# Designing a minibinder against UPF0145 protein VC_A0951

A binder at this site has to cover greasy side chains while also satisfying the acids and polar backbone beside them. The target, the bacterial UPF0145 protein VC_A0951, presents a β-sheet with exposed isoleucine, phenylalanine and methionine, bordered by glutamates and a helix. All structures and outcomes here are computed, and none has been tested by experiment.

Target sequence: MIVTTTPNIEGKRIVRYCGVIAGEAILGANIFKDLSAGIRDIVGGRSGTYERELEKARAIALEELQQHAVALGANAVVGIDLDYETFGKANGMLMVSVSGTAVVVE

Starting minibinder, 74 residues: SALFFYAFDVTAATSDLDEIRRAAEKLSLRDARRFLRHAKKNLRMSKGNLPAAVRHRKDIVEVMEEVVAKLEAQ

Here is the predicted structure of the unmutated complex.
């Protein structure tokens, strides 16, 4: 499925607007323990671990978005907006949010 | 078709409501209010999502409203 920030897909025509949908992932204070335990066996270093957790959270949010697009009968999502916010540093939380318009393109 | 999306929500990195509450109670009032604002935005943007996903976002907003109220009382 094509998921894009652009309002259209070059070479394709929007034939149906299916609705606005969202995806999210929220990571709490203990998230690094749980995620790092599962990843630690594959990756040899902790450099960039925070960025990898952000990438996984982003992927989870995008997966939720796409699942809802499929449920609406869409084959693409356009005009996506990705947003993430951090809250408190010592016992921090991270919120990753994505929204977009589910469409059918031909 | 709609039932499959509940299974994927369980596998997300999104913490359960108790984990969100515990982490949010350690935030400053300013950060808890900011979290609540974003949770409300996420709920508004989810109106096209399946009902369970909308309900989950409503539950997060309710938890955060309780946390903010608790912090305001301190």
């Amino acid at each position: 499925m094509i998921v894009t920030t652009t309002p259209n897909i070059e070479g394709k025509r929007i034939v149906r607007y299916c609705g606005v949908i969202a995806g999210e992932a929220i990571l709490g204070a203990n998230i690094f323990k749980d995620l790092s335990a599962g990843i630690r066996d594959i990756v040899g270093g902790r450099s960039g671990t925070y960025e990898r957790e952000l990438e996984k959270a982003r992927a989870i949010a995008l997966e939720e978005l796409q699942q809802h697009a499929v449920a609406l009968g869409a084959n693409a999502v356009v005009g996506i907006d990705l947003d993430y916010e951090t809250f408190g540093k010592a016992n921090g939380m991270l919120m990753v949010s994505v929204s977009g318009t589910a469409v059918v393109v031909e | 078709s709609a039932l499959f999306f509940y299974a994927f929500d369980v596998t997300a990195a999104t913490s359960d409501l108790d984990e969100i509450r515990r982490a949010a109670e350690k935030l400053s009032l300013r950060d808890a209010r900011r979290f609540l604002r974003h949770a409300k935005k996420n709920l508004r943007m989810s109106k096209g999502n399946l009902p369970a996903a909308v309900r989950h976002r409503k539950d997060i907003v309710e938890v955060m409203e309780e946390v903010v109220a608790k912090l305001e009382a301190q």

Every edit is in the binder. Each mutant is made from the reference, the best design so far, and compared with it; its edits carry forward only if it becomes the reference.

## Helix 2 and the hydrophobic patch

F5H+F35Y is a far poorer predicted binder, with no reliable placement on the target. In the reference, Phe5 makes no lasting contact, while Phe35 on helix 2 sits among the target's Ile26, Phe87, Met93 and Met95. Burying a tyrosine hydroxyl there could be costly, though the histidine may share the blame.

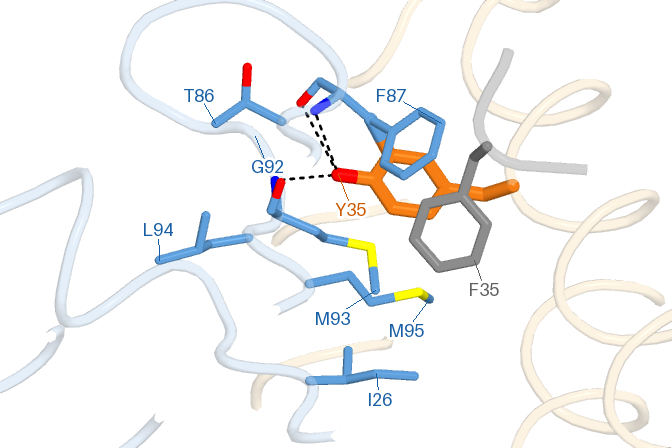
F35Y beside target Ile26, Phe87, Met93 and Met95, with the old side chain gray, the new one orange and target residues blue. Only one of the repeated predictions is pictured each time, with dashes for its possible hydrogen bonds; only those that persist from model to model count as bonds in the text.

F35I+M45V also ranks far worse and leaves the binding mode uncertain. Isoleucine keeps position 35 nonpolar but lacks the flat ring, and valine is shorter than Met45, which reaches target Ser99. Either β-branched residue could also strain helix 2.

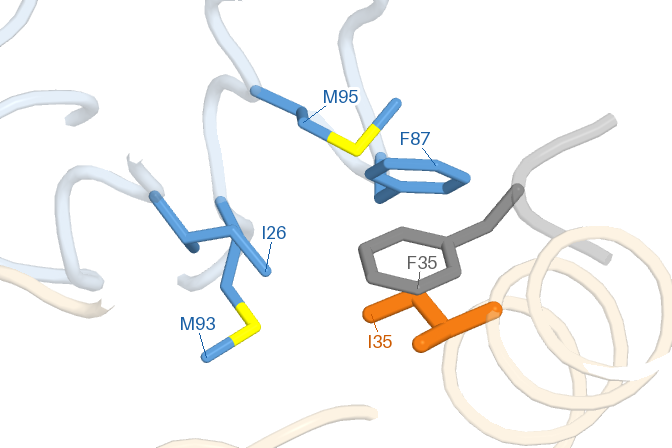
F35I with target Ile26, Phe87, Met93 and Met95.

## The binder's central loop and helix 3

F5Q+L50Y is predicted to be very harmful, and no convincing complex forms. Loop residue Leu50 rests against the target helix at His68 and Ala71, and its backbone hydrogen-bonds to His68. Tyrosine may be too bulky here, but this mutant again removes Phe5, so the cause is ambiguous.

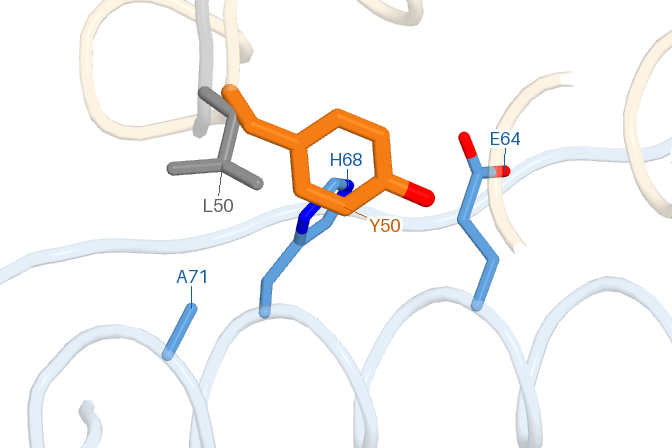
L50Y near target Glu64, His68 and Ala71.

R57I+E65K ranks far worse, without a dependable pose. Arg57 on helix 3 forms salt bridges with target Glu24 and Glu64, which isoleucine cannot do. The binder's Glu65 has no regular target partner, making the arginine the likelier loss.

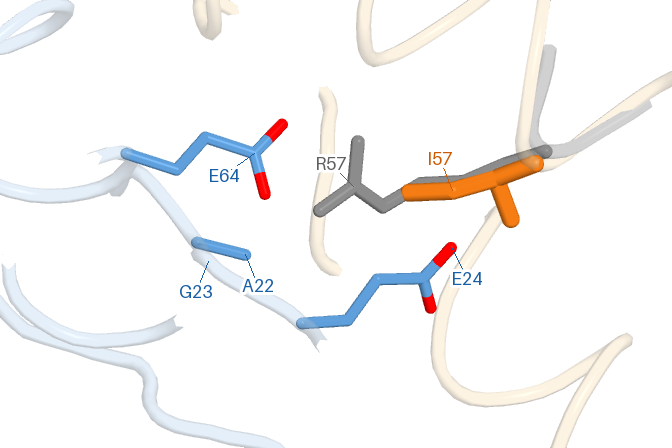
R57I, laid onto the reference pose, with target Glu24 and Glu64.

## The margins of the sheet

L27Y is a poorer predicted binder. The binder's Leu27, in the loop after helix 1, touches target Phe87 and Met93; tyrosine keeps Phe87 but trades Met93 for Gly88. Elsewhere, binder Ile20 gains Met93 and binder Ile60 loses target Ile26. The larger ring seems to fit the patch less well.

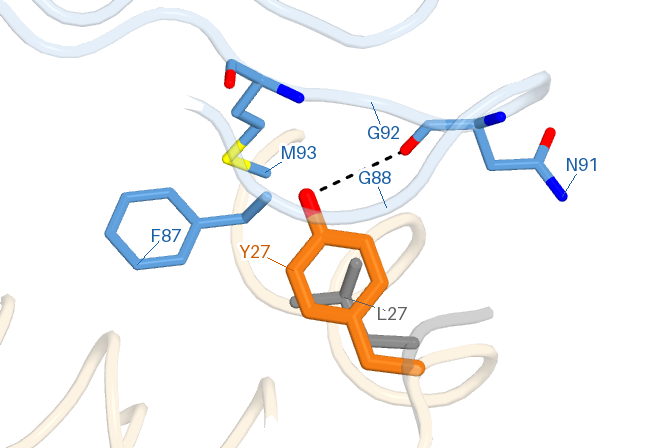
L27Y with target Phe87, Gly88 and Met93.

A13G+L50E is predicted to destabilize the complex severely, leaving its geometry unresolved. Loop residue Ala13 only grazes target Ile26 in the reference. Glutamate at 50 puts a charge where leucine covered target His68 and Ala71, although this pair alone cannot show which edit matters.

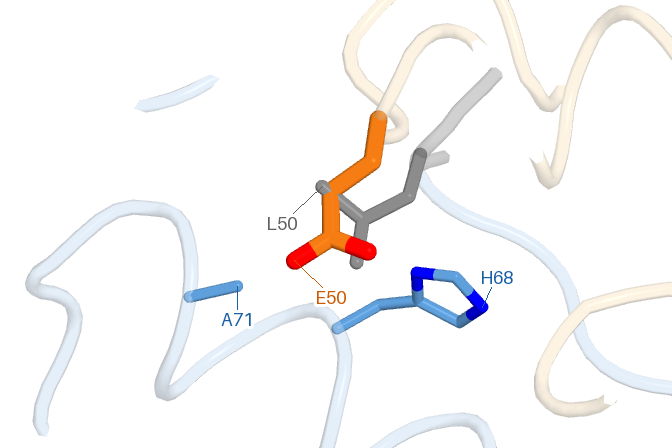
L50E with target His68 and Ala71.

K26R+L27K ranks far worse and cannot be placed reliably. Lys26 on helix 1 makes no sustained contact, and arginine preserves its charge. The more suspect edit is lysine at 27, which would bring a charge up to the target's nonpolar Phe87 and Met93.

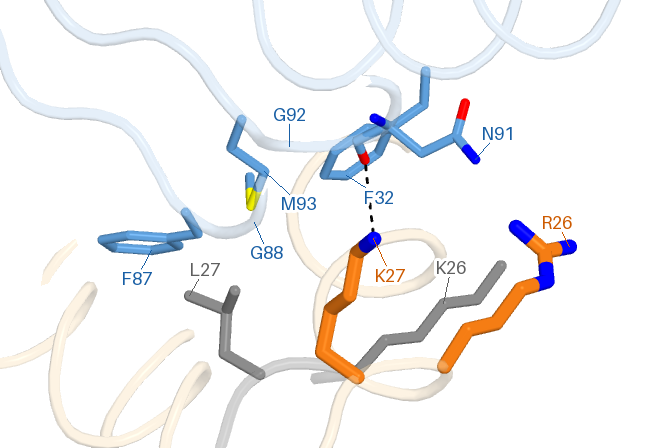
K26R+L27K near target Phe87, Gly88 and Met93.

H38W is predicted to be harmful, and its pose is uncertain. His38 on helix 2 lies against target Glu85, Phe87 and Met95, where acid meets grease. A compact polar ring plausibly suits that boundary better than a large indole.

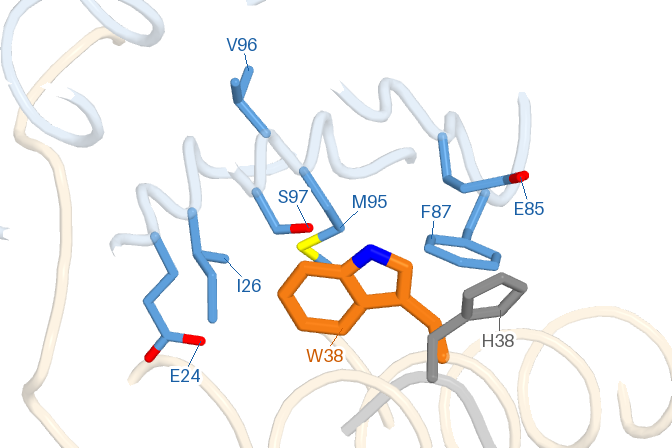
H38W with target Glu85, Phe87 and Met95.

A13D+L50E is a far poorer predicted binder, again lacking a trustworthy pose. Aspartate replaces the alanine that brushes target Ile26, and glutamate once more replaces the leucine at His68 and Ala71. The shared edit casts suspicion on Glu50 without isolating it.

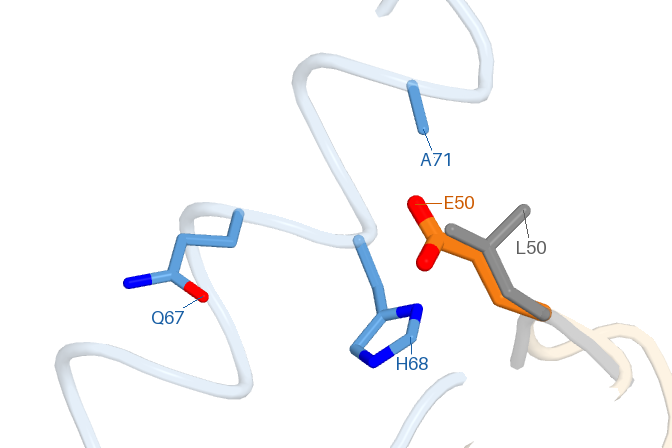
L50E, laid onto the reference pose, with target Gln67, His68 and Ala71.

R57E is predicted to destabilize the complex greatly, and no clear binding mode remains. It swaps the partner of target Glu24 and Glu64 for another acid, presumably turning attraction into repulsion. Together with the isoleucine mutant, this suggests that the position needs positive charge.

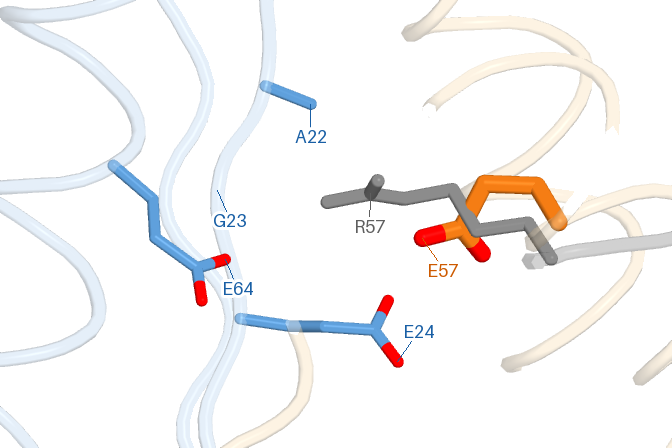
R57E with target Glu24 and Glu64.

## The N-terminal strands

A13G ranks far better and becomes the reference. Glycine gives up alanine's faint contact with target Ile26, and the binder settles differently. The backbones of its Leu3 and Phe5 now hydrogen-bond to those of target Gly28 and Ile26, and Phe4 meets target Ile60. Binder Ile20 and Ile60 both leave Ile26.

Glycine's flexibility may let the N-terminal segment pair with the target's strand. The result also points to Glu50 as the liability in A13G+L50E.

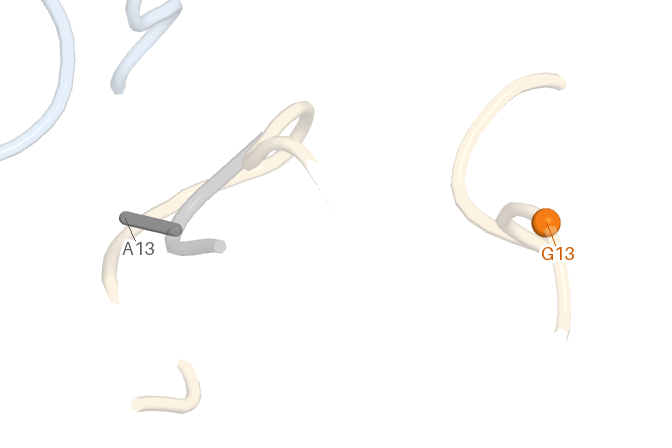
A13G, with the old binder laid onto the new pose and no target residue close enough to draw.

F4Q+A7S ranks worse. Phe4 nestles among target Leu27, Lys56, Ala57 and Ile60, whereas glutamine only skims Ile26 and Leu27. Position 7 exchanges a marginal contact with target Ile60 for one with Glu24. Binder Phe5 also loses its packing with Gly28 and Met93, and Tyr6 with Glu24. Removing the Phe4 ring probably loosens the strand, though serine may contribute.

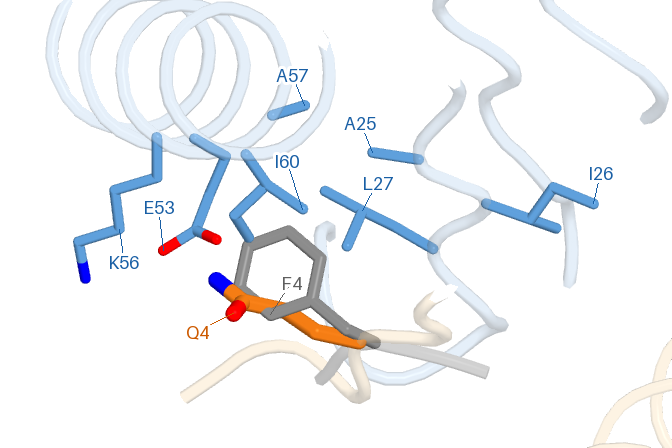
F4Q with target Leu27, Lys56, Ala57 and Ile60.

T14N is predicted to be very harmful. Neither residue at this strand 2 position holds on to the target, yet the backbone bonds from binder Leu3 and Phe5 disappear, along with Phe5's packing against target Ile26. The effect looks indirect: asparagine favors strands less than threonine does and may unsettle this arrangement of the N-terminus.

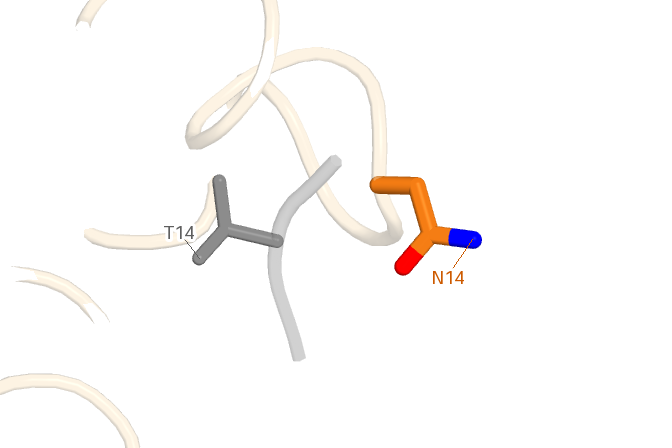
T14N, with the old binder laid onto the new pose and no target residue within drawing range.

Y6E is a far poorer predicted binder. Tyr6 on strand 1 lies across target Glu24 and Ile26, pairs with the Ile26 backbone and hydrogen-bonds to Glu64. Glutamate keeps none of this, perhaps because the nearby acids repel it. The binder repositions, with Ile20 returning to Ile26 as Leu3 loses its bond to Gly28 and Phe4 leaves target Leu27 and Ile60.

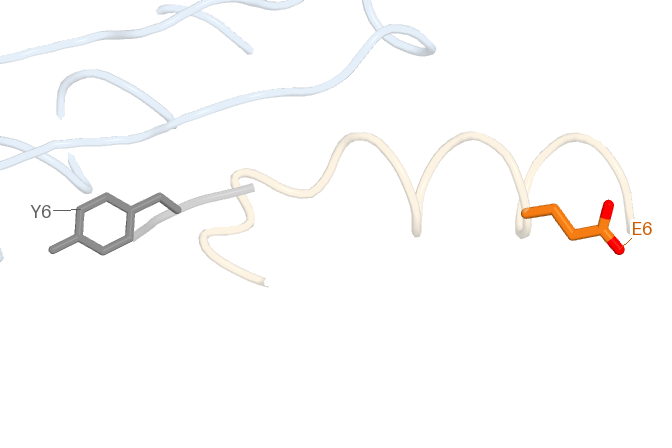
Y6E, with the old binder laid onto the new pose and no target residue near enough to show.

S15L+D59Y is predicted to be helpful and becomes the reference. Where Ser15 had no lasting partner, leucine pairs with the backbone of target Ile26 and contacts Ile26, Leu27, Gly28 and Met93. Position 59 on helix 3 stays clear of the target.

In the altered pose, binder Thr14 meets target Ala25 and Ile60, and Ile20 regains Ile26, while Leu3 loses Gly28 and Phe4 loses Leu27 and Ile60. Strand 2 appears to take over from the N-terminus. Leucine suits that nonpolar surface, but neither edit is tested alone.

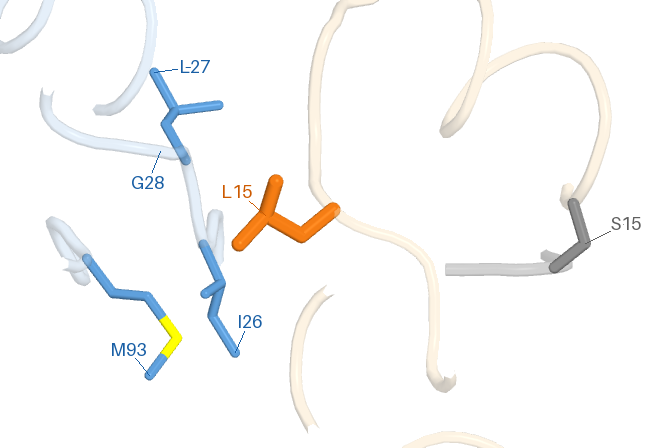
S15L with target Ile26, Leu27, Gly28 and Met93, the old binder laid onto the new pose.

## The polar face of helix 2 and the following loop

H38E+N42A ranks far worse, with no credible docking. In this reference, His38 hydrogen-bonds to target Asp83 as well as touching Glu85, Phe87 and Met95, and Asn42 bonds to Glu24 and Ser97. Glutamate would sit among acids and alanine cannot make those side-chain bonds, so either could be responsible.

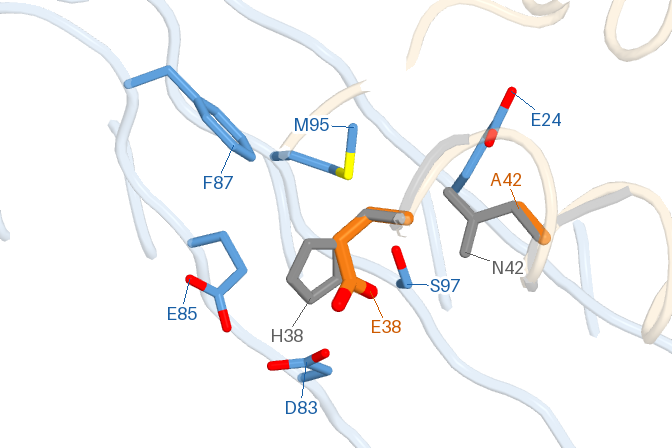
H38E+N42A, laid onto the reference pose, with target Glu24, Asp83, Glu85 and Ser97.

H38R+I60D is predicted to be very harmful and leaves the placement in doubt. Arginine complements the nearby acids in charge but may not fit where the histidine ring does. Binder Ile60 only lightly touches target Glu24 and Ile26, yet aspartate could repel the former or disturb the binder's own fold.

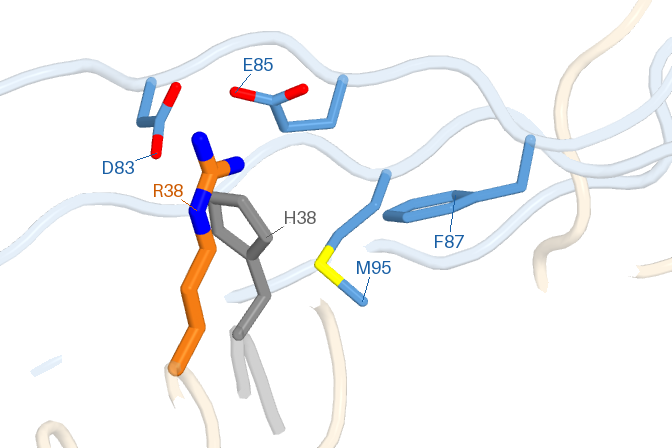
H38R, laid onto the reference pose, with target Asp83, Glu85, Phe87 and Met95.

T14N+G48N is a better predicted binder and becomes the reference. Position 14 lets go of target Ala25 and Ile60. In the loop, Asn48 hydrogen-bonds to the backbone of target Val20, as Gly48's backbone did before. The binder moves again: Asn49 gains a hydrogen bond to His68, and Lys41 loses a salt bridge with Asp81.

T14N alone ranked far worse on the earlier reference, so either its effect depends on context or G48N outweighs it. The contacts do not settle which.

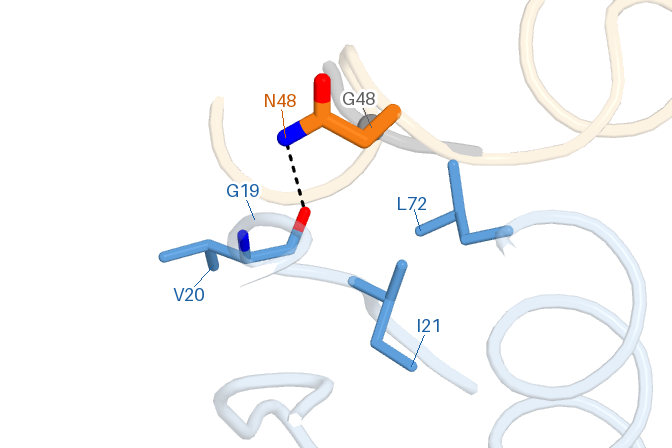
G48N with target Gly19, Val20, Ile21 and Leu72.

## The resulting complex

The best design overall carries A13G+T14N+S15L+G48N+D59Y. It ranks far better than the start, and its interface is modelled with confidence.

Final sequence: SALFFYAFDVTAGNLDLDEIRRAAEKLSLRDARRFLRHAKKNLRMSKNNLPAAVRHRKYIVEVMEEVVAKLEAQ

Here the N-terminal segment again pairs with target Ile26 and Gly28, while binder Phe8, Asp9 and Val10 run along the target helix. Leu15 is no longer among the interface contacts, and Asn48 is the only edited residue that is.

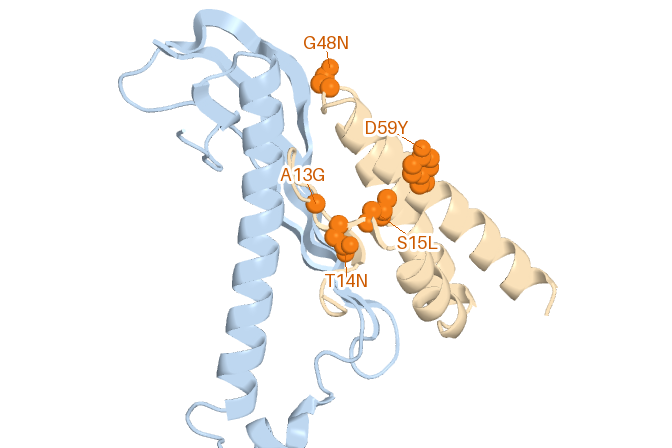
The final complex, target pale blue and binder pale orange, with side chains that differ from the start as orange spheres.

## What the target wants

The predictions favor a binder that covers the hydrophobic patch and pairs with the target's backbone at Ile26 and Gly28. The N-terminal segment supplies that pairing, helped by glycine at binder position 13. Phe4 fits against target Leu27 and Ile60, and Tyr6 lies over Glu24 and Ile26. Binder Leu27 and Phe35 offer nonpolar cover around target Phe87, as Leu50 does at His68 and Ala71.

At the polar rim, they favor a positive Arg57 for target Glu24 and Glu64, and a compact His38 beside Glu85. Binder Arg34 also pairs with Glu85, and asparagines at 42, 48 and 49 supply hydrogen bonds, though none of these is tested alone.

The models disfavor acids at binder positions 6, 50 and 57, and larger rings at 27 and 38. With less certainty, they also disfavor replacing Phe4 or Phe35, or putting a charge at 27. Positions 13 and 14 can reshape the predicted interface with little contact of their own, so edits there need judging afresh on each reference.